# A minibinder against a strand edge of pyridoxal 5'-phosphate synthase

An exposed β-strand beside a hydrophobic loop poses a double chemical problem: a partner must satisfy the strand's backbone hydrogen bonds while covering the nonpolar surface next to it. Such a site on pyridoxal 5'-phosphate synthase from Agaricomycotina was the target for a 64-residue minibinder. All structures and binding effects described here were computed, and none was measured.

Target sequence: MDAVIEPTGDKIRVLSHRQYDASDQLTPFSVLPSPLDQFRKWFTEAQDYVNEPEAMSVSTATVAGVPSSRFVLLKQVDRTGFVFFTNYTSRKSREIAENPVAALALYWPEMHRQVRVVGRVEKVSTEESTEYYRSRPLGSRVGTWASPQSSVVEEGEVATRFKQAEEKFGVIDRKTELDVPLPDFWGGWRVIPNEVEFWAGKPSRLHDRIRYTRQESSDNQRNKLARPTPAADIPPAMAVPTHGSAPPIATLWAVANHPPAVTTPPIPACAAAATVPAHCFSLLNLNI

Starting binder: DKWEIIVNFKNDNGYLVVRIRYDGDKPSFYLQFFDEDGVEFSSEFIDDLSELQKILEDYNFIQI

The two are predicted to dock like this:
């Protein structure tokens, strides 16, 4: 594989990747109305092919806009959002508490698929956090009590804290004699999505993308036009041109016969509105 | 909760943005057509997937 850019001095060598070839299932004809249902479908498929499909990047930011990112494990997706568990005093948790937004990214390389999520973040209930915590192995529950709280530790300190936690909760040979409760400093965050994008790699560089955006109830009734979040190479939308009531689509973009930048399709587009070349556009087909 | 689904397409002449909204099980489609410079020159509502499929095929739109 050739490098994308040949490195010099202090630059890294980045090799060309193999072509992507995801399934053709990411079309407007195959997607589900809810992005959480669509994610559940893709996640179920990923469990058969992907090593650790629950691994996801969580990006947070200070109110000043300084971002940070790290990997966590997705532990739940329900009808409300995406849940992960962490120490509430961690950097990610402090940033969420100050600025309750996050971005998630999942990459499933065996399937040539990606998912991006942007949304608001809420703390899950203590009941939810307790339920998940109690499902964990005893050693993991004890280890949560032994974890450093965003501090530098000395050699052997974690092992000492682990033994102290075992003594505190009466744990013998990794068997519980007493309850190991959920610590106040540990629990879940839920990312409630406002935007979810599904991506499927294709052999060309034109990969499939389908984006979901959450609609507010008043916006759904008054404004059915949400501006797309364009792909990086799609110019922003502007005013809709009309040909003095002659539709520009019925004129057949003269790209088949002329450069598109100067297409004034005079007579052939109007006269040929009933017959449209395969790569031209006609309003007669759009007056549905 | 209500969601809008957005899918982008390109052909030799420009771009198509398809926006899909559901009312229960019933989809509606809003199609926005752009030239190569990103200027929207037409838009249309349709309510049938077969109409969308025909438009994509007739104008050689490729999903991006």
């Amino acid at each position: 594989m050739d490098a994308v850019i040949e490195p010099t001095g202090d630059k890294i060598r980045v090799l060309s990747h193999r072509q992507y070839d995801a399934s053709d299932q990411l079309t407007p004809f195959s997607v589900l109305p809810s992005p959480l249902d669509q994610f559940r479908k893709w996640f179920t498929e990923a469990q058969d092919y992907v090593n650790e499909p629950e691994a996801m990047s969580v990006s947070t930011a200070t109110v000043a806009g300084v971002p940070s990112s790290r990997f966590v494990l997705l532990k739940q997706v329900d009808r409300t959002g995406f849940v992960f568990f962490t120490n509430y005093t961690s950097r990610k948790s402090r940033e969420i508490a100050e600025n309750p937004v996050a971005a998630l990214a999942l990459y499933w390389p065996e399937m040539h698929r990606q998912v991006r999520v942007v949304g608001r973040v809420e703390k899950v209930s203590t009941e939810e956090s307790t339920e998940y915590y109690r499902s964990r192995p005893l050693g993991s529950r004890v280890g949560t009590w032994a974890s450093p709280q965003s501090s530098v530790v000395e050699e052997g300190e974690v092992a000492t804290r682990f033994k102290q936690a075992e003594e505190k909760f009466g744990v013998i040979d990794r068997k519980t004699e007493l309850d190991v409760p959920l610590p106040d400093f540990w629990g879940g965050w839920r990312v409630i999505p406002n935007e979810v994008e599904f991506w499927a790699g294709k052999p060309s560089r034109l990969h499939d993308r389908i984006r979901y955006t959450r609609q507010e109830s008043s916006d759904n009734q008054r404004n059915k036009l949400a501006r797309p979040t364009p792909a990086a190479d799609i110019p922003p939308a502007m005013a809709v041109p009309t040909h003095g009531s002659a539709p520009p689509i019925a004129t057949l973009w003269a790209v088949a016969n002329h450069p598109p930048a100067v297409t004034t399709p005079p007579i052939p587009a109007c006269a040929a509105a009933a017959t449209v070349p395969a790569h031209c556009f006609s309003l007669l087909n759009l007056n549905i | 909760d209500k969601w809008e689904i957005i899918v982008n397409f390109k052909n030799d002449n420009g771009y198509l943005v398809v926006r899909i909204r559901y009312d229960g099980d019933k989809p509606s489609f809003y199609l926005q057509f752009f030239d190569e410079d990103g200027v929207e020159f037409s838009s249309e509502f349709i309510d049938d997937l077969s109409e969308l499929q025909k438009i994509l095929e007739d104008y050689n739109f490729i999903q991006i």

Initially, the binder's first strand paired with target R211, T213 and Q215. Binder W3 lay against target P35, P193, N194 and Y212–R214, and the binder's helix covered target F29. A script made each candidate from the template, meaning the best design up to that point.

## The paired strand and surrounding sheet

Candidate 1 carried E4L, G38F and F41M. Binder E4 had shared a backbone hydrogen bond with target T213 and rested against Q215; G38 had grazed target P235 and A237, and F41 had lacked a lasting contact. The net predicted effect was to reduce binding. L4 retained both interactions, while F38 and M41 found no stable partner. The binder moved somewhat, but the contacts did not explain the loss.

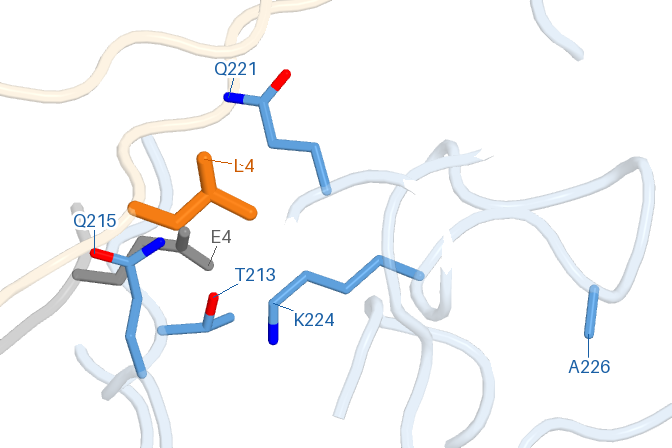
Binder change E4L near target T213 and Q215, with the old side chain gray, the new one orange and target residues blue. The close-ups each come from a single predicted structure, whose polar contacts are dashed; the text goes by what most predictions agree on, which may be fewer bonds.

Candidate 2 combined I5V, F34I and F41I. Binder I5 had touched target V31 and Y212, whereas neither phenylalanine had engaged the target consistently. For this variant, the predicted strength of binding fell. In a different binding orientation, V5 reached only Y212, I34 met target V255, and I41 brushed A239. Valine, one carbon shorter than isoleucine, may have been too small to span the gap between the target's loop and strand.

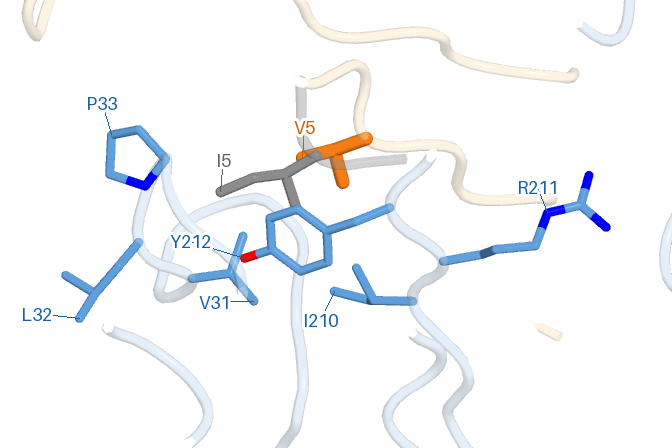
Change I5V among target V31, I210 and Y212.

Candidate 3 introduced Y22V, D37E and L56F. Binder Y22 had rested on target P33, D37 had skimmed P235, and L56 had touched F29. With these changes, the complex was expected to be less stable. F56 stayed on F29, but V22 and E37 held no contact, and binder I5 lost target V31. Aromatic rings stack well on proline, so removing the tyrosine plausibly contributed.

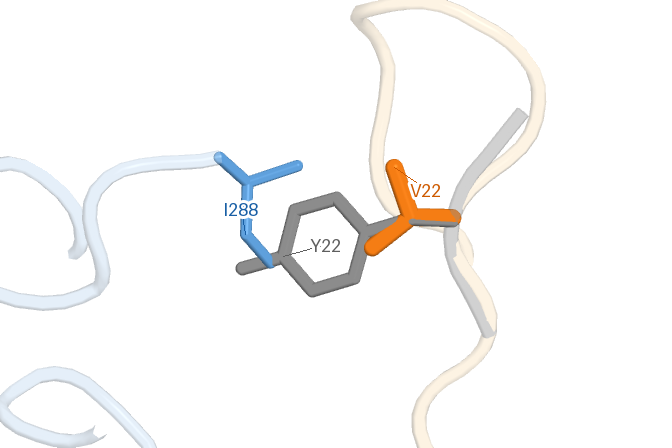
Change Y22V with target I288, the old binder superposed on the new pose.

Candidate 4 carried N13F, R19G and E51D. Of the original residues, only binder R19 had a regular partner, target P228. Compared with the template, these changes produced looser predicted binding. F13 only grazed target W253 and N257, and G19 and D51 made no lasting contact. Glycine gave up the P228 contact and may also have destabilized the binder's second strand.

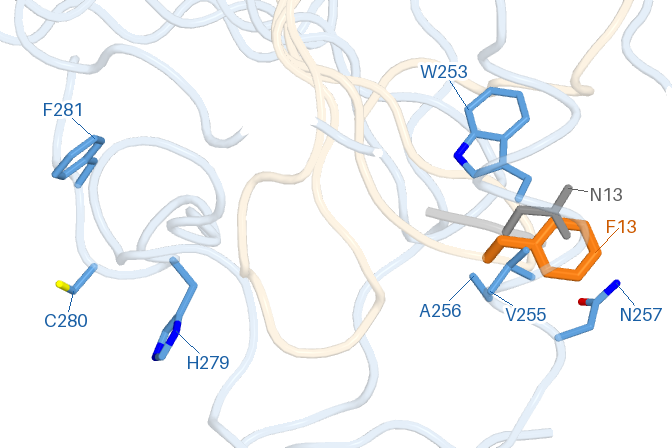
Change N13F near target W253 and N257.

Candidate 5 paired I5Q with F61L. Binder I5 had bridged target V31 and Y212, while F61 had no regular partner. Carrying both changes, the binder was predicted to attach less firmly. Q5 kept Y212 and hydrogen-bonded to the backbone of target L32, but lost V31; L61 remained unengaged. Binder I20 also left target P28, although binder F33 and Y59 gained target W253 and F41 gained L252. The new hydrogen bond may not have repaid the cost of placing an amide in nonpolar surroundings.

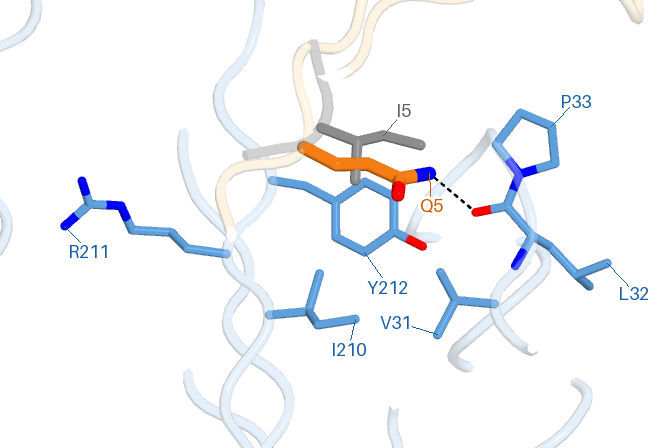
Change I5Q beside target V31, L32 and Y212.

## The chain ends and the hydrophobic loop

Candidate 6 comprised K2N and K10I. Binder K2 had both leaned on target Q215 and bonded to its backbone, and K10 had made no persistent contact. Together the changes boosted predicted binding, and this candidate became the template. The binder adopted a different orientation, in which N2 kept the backbone bond and I10 lightly touched target L206. Isoleucine's preference for strands may have helped, but the contacts offered little explanation, and neither change was tested alone.

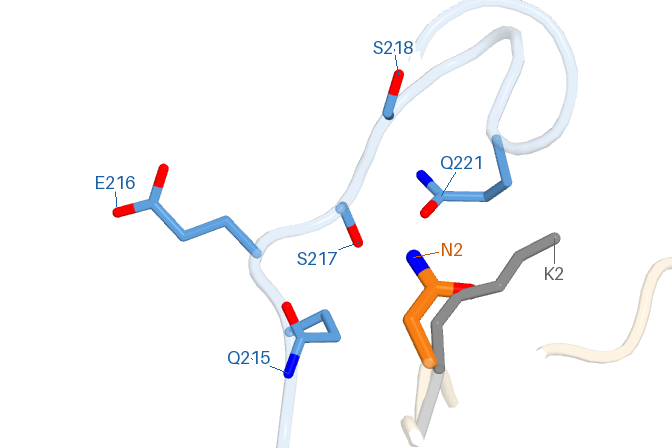
Change K2N near target Q215 and S217, the old binder superposed on the new pose.

Candidate 7 carried V7T and Q53R. Binder V7 had sat against target P28 and I210, and Q53 against F29. The computed strength of binding shrank sharply. Both new residues kept those partners, so no lost contact accounted for the result. Threonine resembles valine in shape but replaces a methyl with a hydroxyl, which was probably costly to bury between two nonpolar side chains.

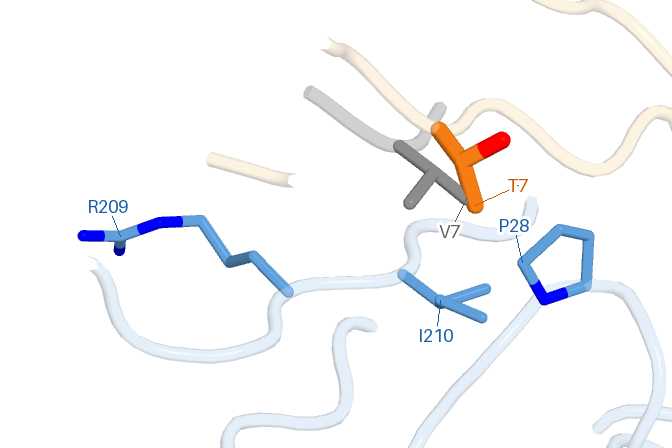
Change V7T beside target P28, R209 and I210.

Candidate 8 combined F61I and I64M. Binder F61 had remained without a partner, while the terminal I64 had contacted target L206 and L283. Once the binder acquired these changes, the modelled complex was less stable. I61 gained nothing, M64 only brushed target L206–R209 and H258, and binder Q63 no longer lay against target D208. Flexible methionine may have anchored the chain end less well than branched isoleucine.

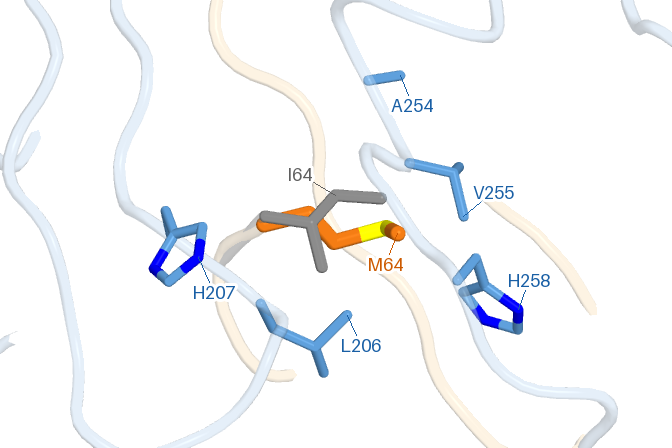
Change I64M near target L206, H207 and H258, the old binder superposed on the new pose.

Candidate 9 introduced V7P and R21M. Binder V7 had touched target P28 and I210, and R21 had hydrogen-bonded to and rested on Q215. Relative to the template, the pair produced much looser predicted binding. P7 retained only P28, and M21 touched Q215 without the bond. Binder I6 lost its backbone bond to target R211, F9 lost P28, and I5 traded V31 for P28 and I210, while binder E4 gained a bond to Q215. Proline, which lacks an amide hydrogen and restricts the backbone, probably distorted the strand pairing.

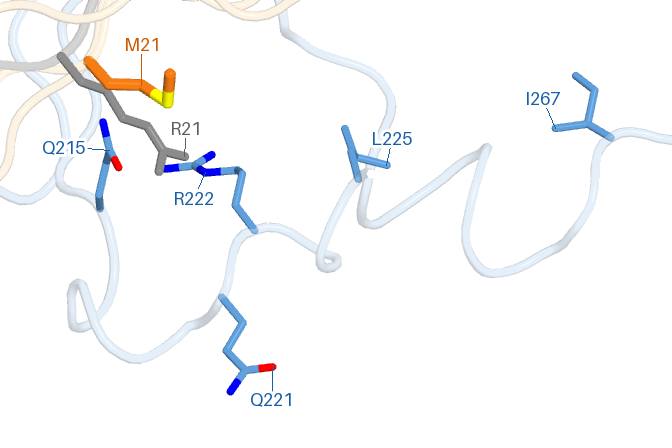
Change R21M near target Q215, Q221 and R222.

Candidate 10 carried I5K, Y30M and F41L. In the template, binder I5 had contacted target V31 and Y212, Y30 had met P266, and F41 had met P235. This binder was expected to attach far less firmly. K5 lay against target V31, I210 and Y212, while M30 and L41 lost their partners. Binder Y22 left target P33, L52 left P28, and R21 lost its bond to Q215, although E4 and Y22 formed new bonds to target T213 and Q215, respectively. A charge in a hydrophobic niche was a likely liability, perhaps compounded by removing two aromatic rings.

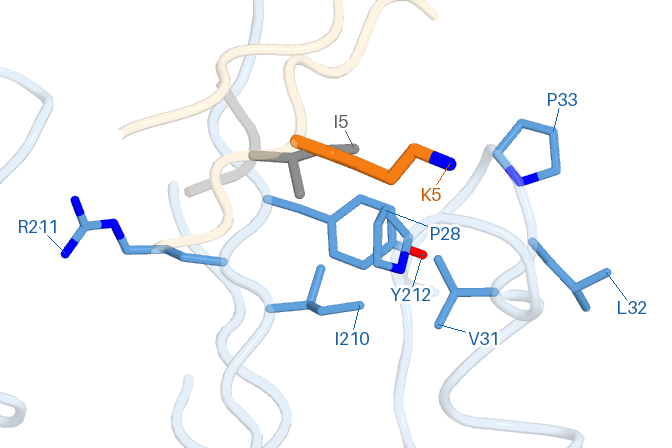
Change I5K among target P28, V31, I210 and Y212.

## The helix face and the outer strands

Candidate 11 combined S43E, F45Y and L49F. Binder S43 had grazed target A232, F45 had contacted L225, P265 and P266, and L49 had touched F29. Their joint effect was to strengthen predicted binding, and the candidate became the template. E43 had no stable partner, Y45 settled against target L225 and P228, and F49 stayed on F29. Aromatic contact with F29 and a more water-compatible ring at position 45 were both plausible contributors, but could not be separated.

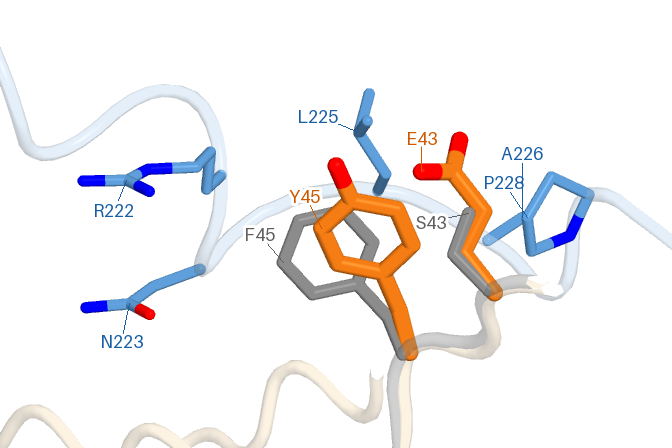
Changes F45Y and S43E near target L225, A226 and P228, the old binder superposed on the new pose.

Candidate 12 paired V7T with I20M. Binder V7 had lain against target P28 and I210, and I20 had only skimmed P28. For this variant, predicted binding strength dropped steeply. M20 contacted P28 more fully, but T7 lost I210. Binder I5 exchanged target V31 for P33, L52 lost P28, and N2 no longer rested on Q215; binder Y15 and R19 picked up target I234 and P228. As in candidate 7, the result suggested that position 7 tolerated a hydroxyl poorly.

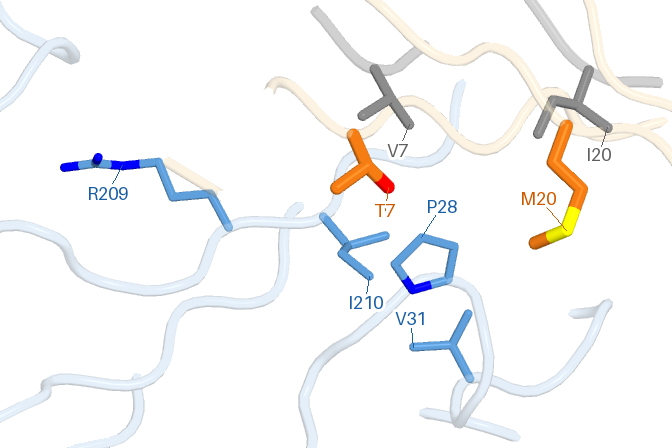
Changes V7T and I20M beside target P28, V31 and I210.

Candidate 13 carried E4D, R19H and S42D. Binder E4 had paired with the backbone of target T213 and touched Q215, R19 had by now no regular partner, and S42 had brushed target I234. With these changes, the complex was predicted to be about as stable as before, and the template was retained. D4 kept both interactions and added a hydrogen bond to Q215, while binder R21 lost its own. H19 and D42 were unengaged. One bond to Q215 may simply have replaced another.

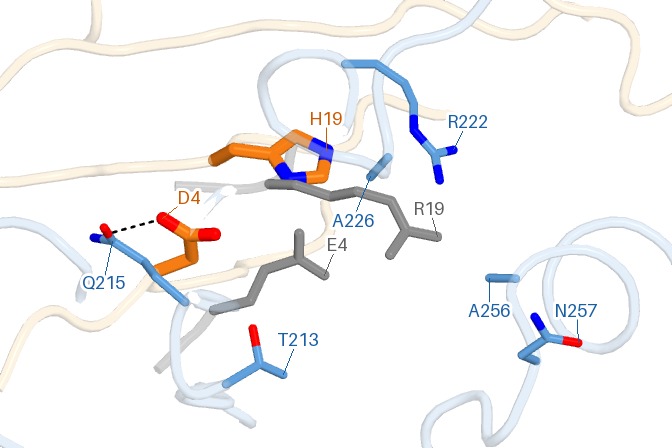
Changes E4D and R19H with target T213, Q215 and R222.

Candidate 14 introduced I20M, E36F and L56I. Binder I20 had lightly touched target P28, E36 had grazed S282 and N285, and L56 had rested on F29. Against the template, the set produced looser computed binding. M20 lay against P28, F36 reached target P247, and I56 kept F29. These contacts did not account for the decline; methionine might have fitted the binder's core less well, or β-branched isoleucine might have strained the helix.

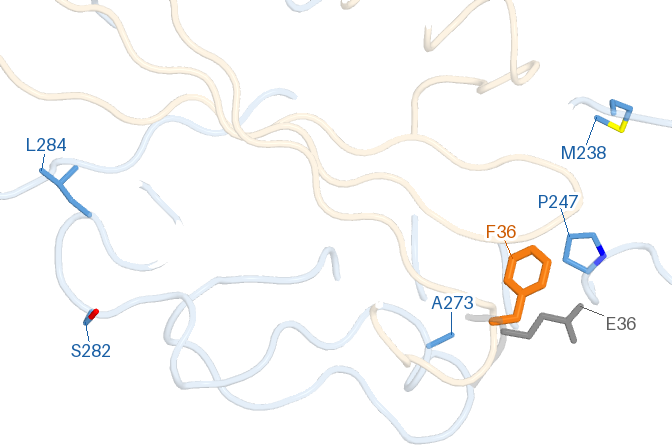
Change E36F near target P247, S282 and L284.

Candidate 15 comprised E40Q and Q53R. Binder E40 had lacked a consistent partner, and Q53 had touched target F29. Carrying these changes, the binder was expected to attach with roughly equal firmness, so the template stood. Q40 grazed target T264, R53 stayed on F29, and binder R21 gained target Q221. The apparent tolerance of arginine pointed to V7T as the likelier cause of candidate 7's decline, although the templates differed.

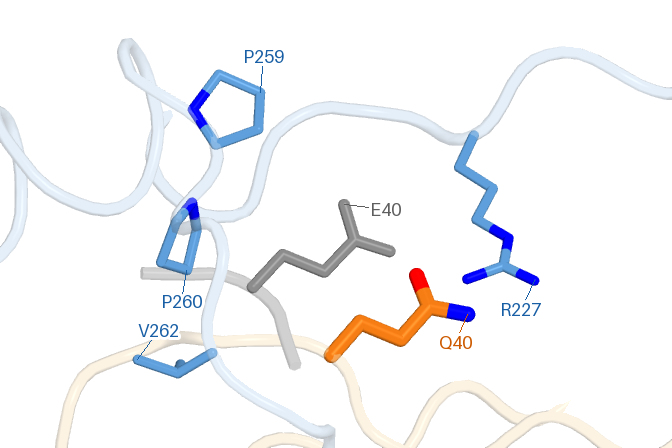
Change E40Q near target R227, P259 and P260.

Candidate 16 combined I20M and F34Q. Binder I20 and F34 had made only glancing contact with target P28 and P260, respectively. The overall effect was to reduce predicted binding greatly. M20 again lay on P28, Q34 brushed target P260 and A261, and binder N2 no longer leaned on target Q215. These small differences did not explain so large a loss. Replacing a strand phenylalanine with a polar residue may have weakened the binder's fold, though I20M had also accompanied earlier losses.

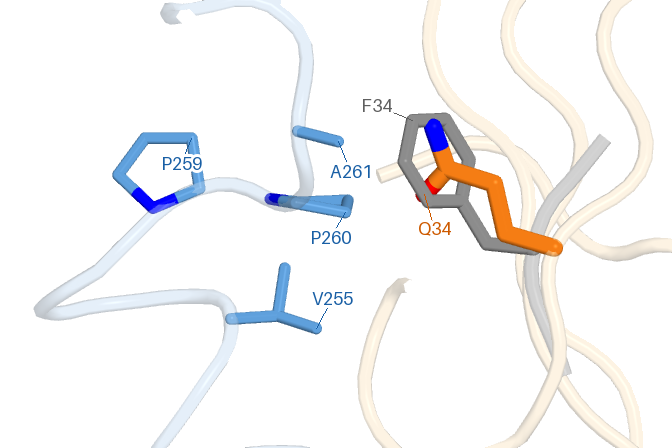
Change F34Q near target V255, P260 and A261.

## The assembled interface

The best design was candidate 11, which carried K2N, K10I, S43E, F45Y and L49F. It was predicted to bind more strongly than the starting design, and its interface was modelled with confidence.

Final binder: DNWEIIVNFINDNGYLVVRIRYDGDKPSFYLQFFDEDGVEFSEEYIDDFSELQKILEDYNFIQI

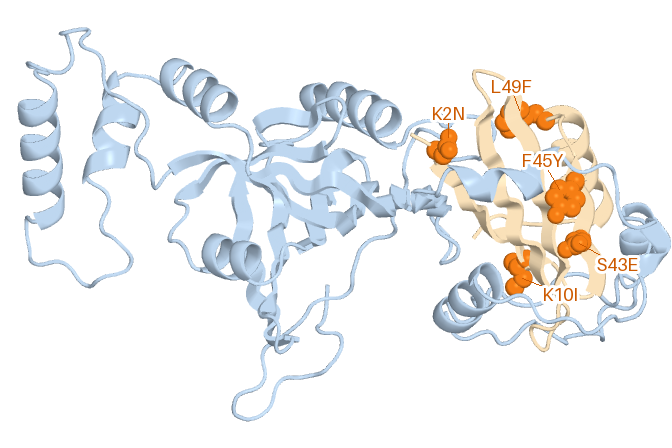
The whole final complex, with the target pale blue, the binder pale orange and side chains that differ from the start as orange spheres.

The predictions favored an intact first strand, with binder positions 2, 4 and 6 bonding to the backbone of target Q215, T213 and R211. Between them, W3, which was never varied, supplied a large ring near target P35 and Y212. Isoleucine was favored at position 5, against target V31 and Y212, and valine at position 7, against P28 and I210. Position 4 accepted either acidic residue, and the stronger candidates kept a hydrogen bond to target Q215 from a side chain such as R21.

Around this strand, the predictions favored binder Y22 on target P33, Y45 on L225 and P228, and I64 on L206. Hydrophobic F49, L52 and L56 covered target F29, where position 53 accommodated glutamine or arginine.

They disfavored smaller, polar or charged residues at position 5, threonine or proline at 7, methionine at 20, and replacement of the phenylalanines at 34, 41 and 61. Because changes always came in groups, these individual preferences remained inferences. New peripheral contacts did not reliably improve predicted binding, which favored preserving the paired strand and its hydrophobic contacts first.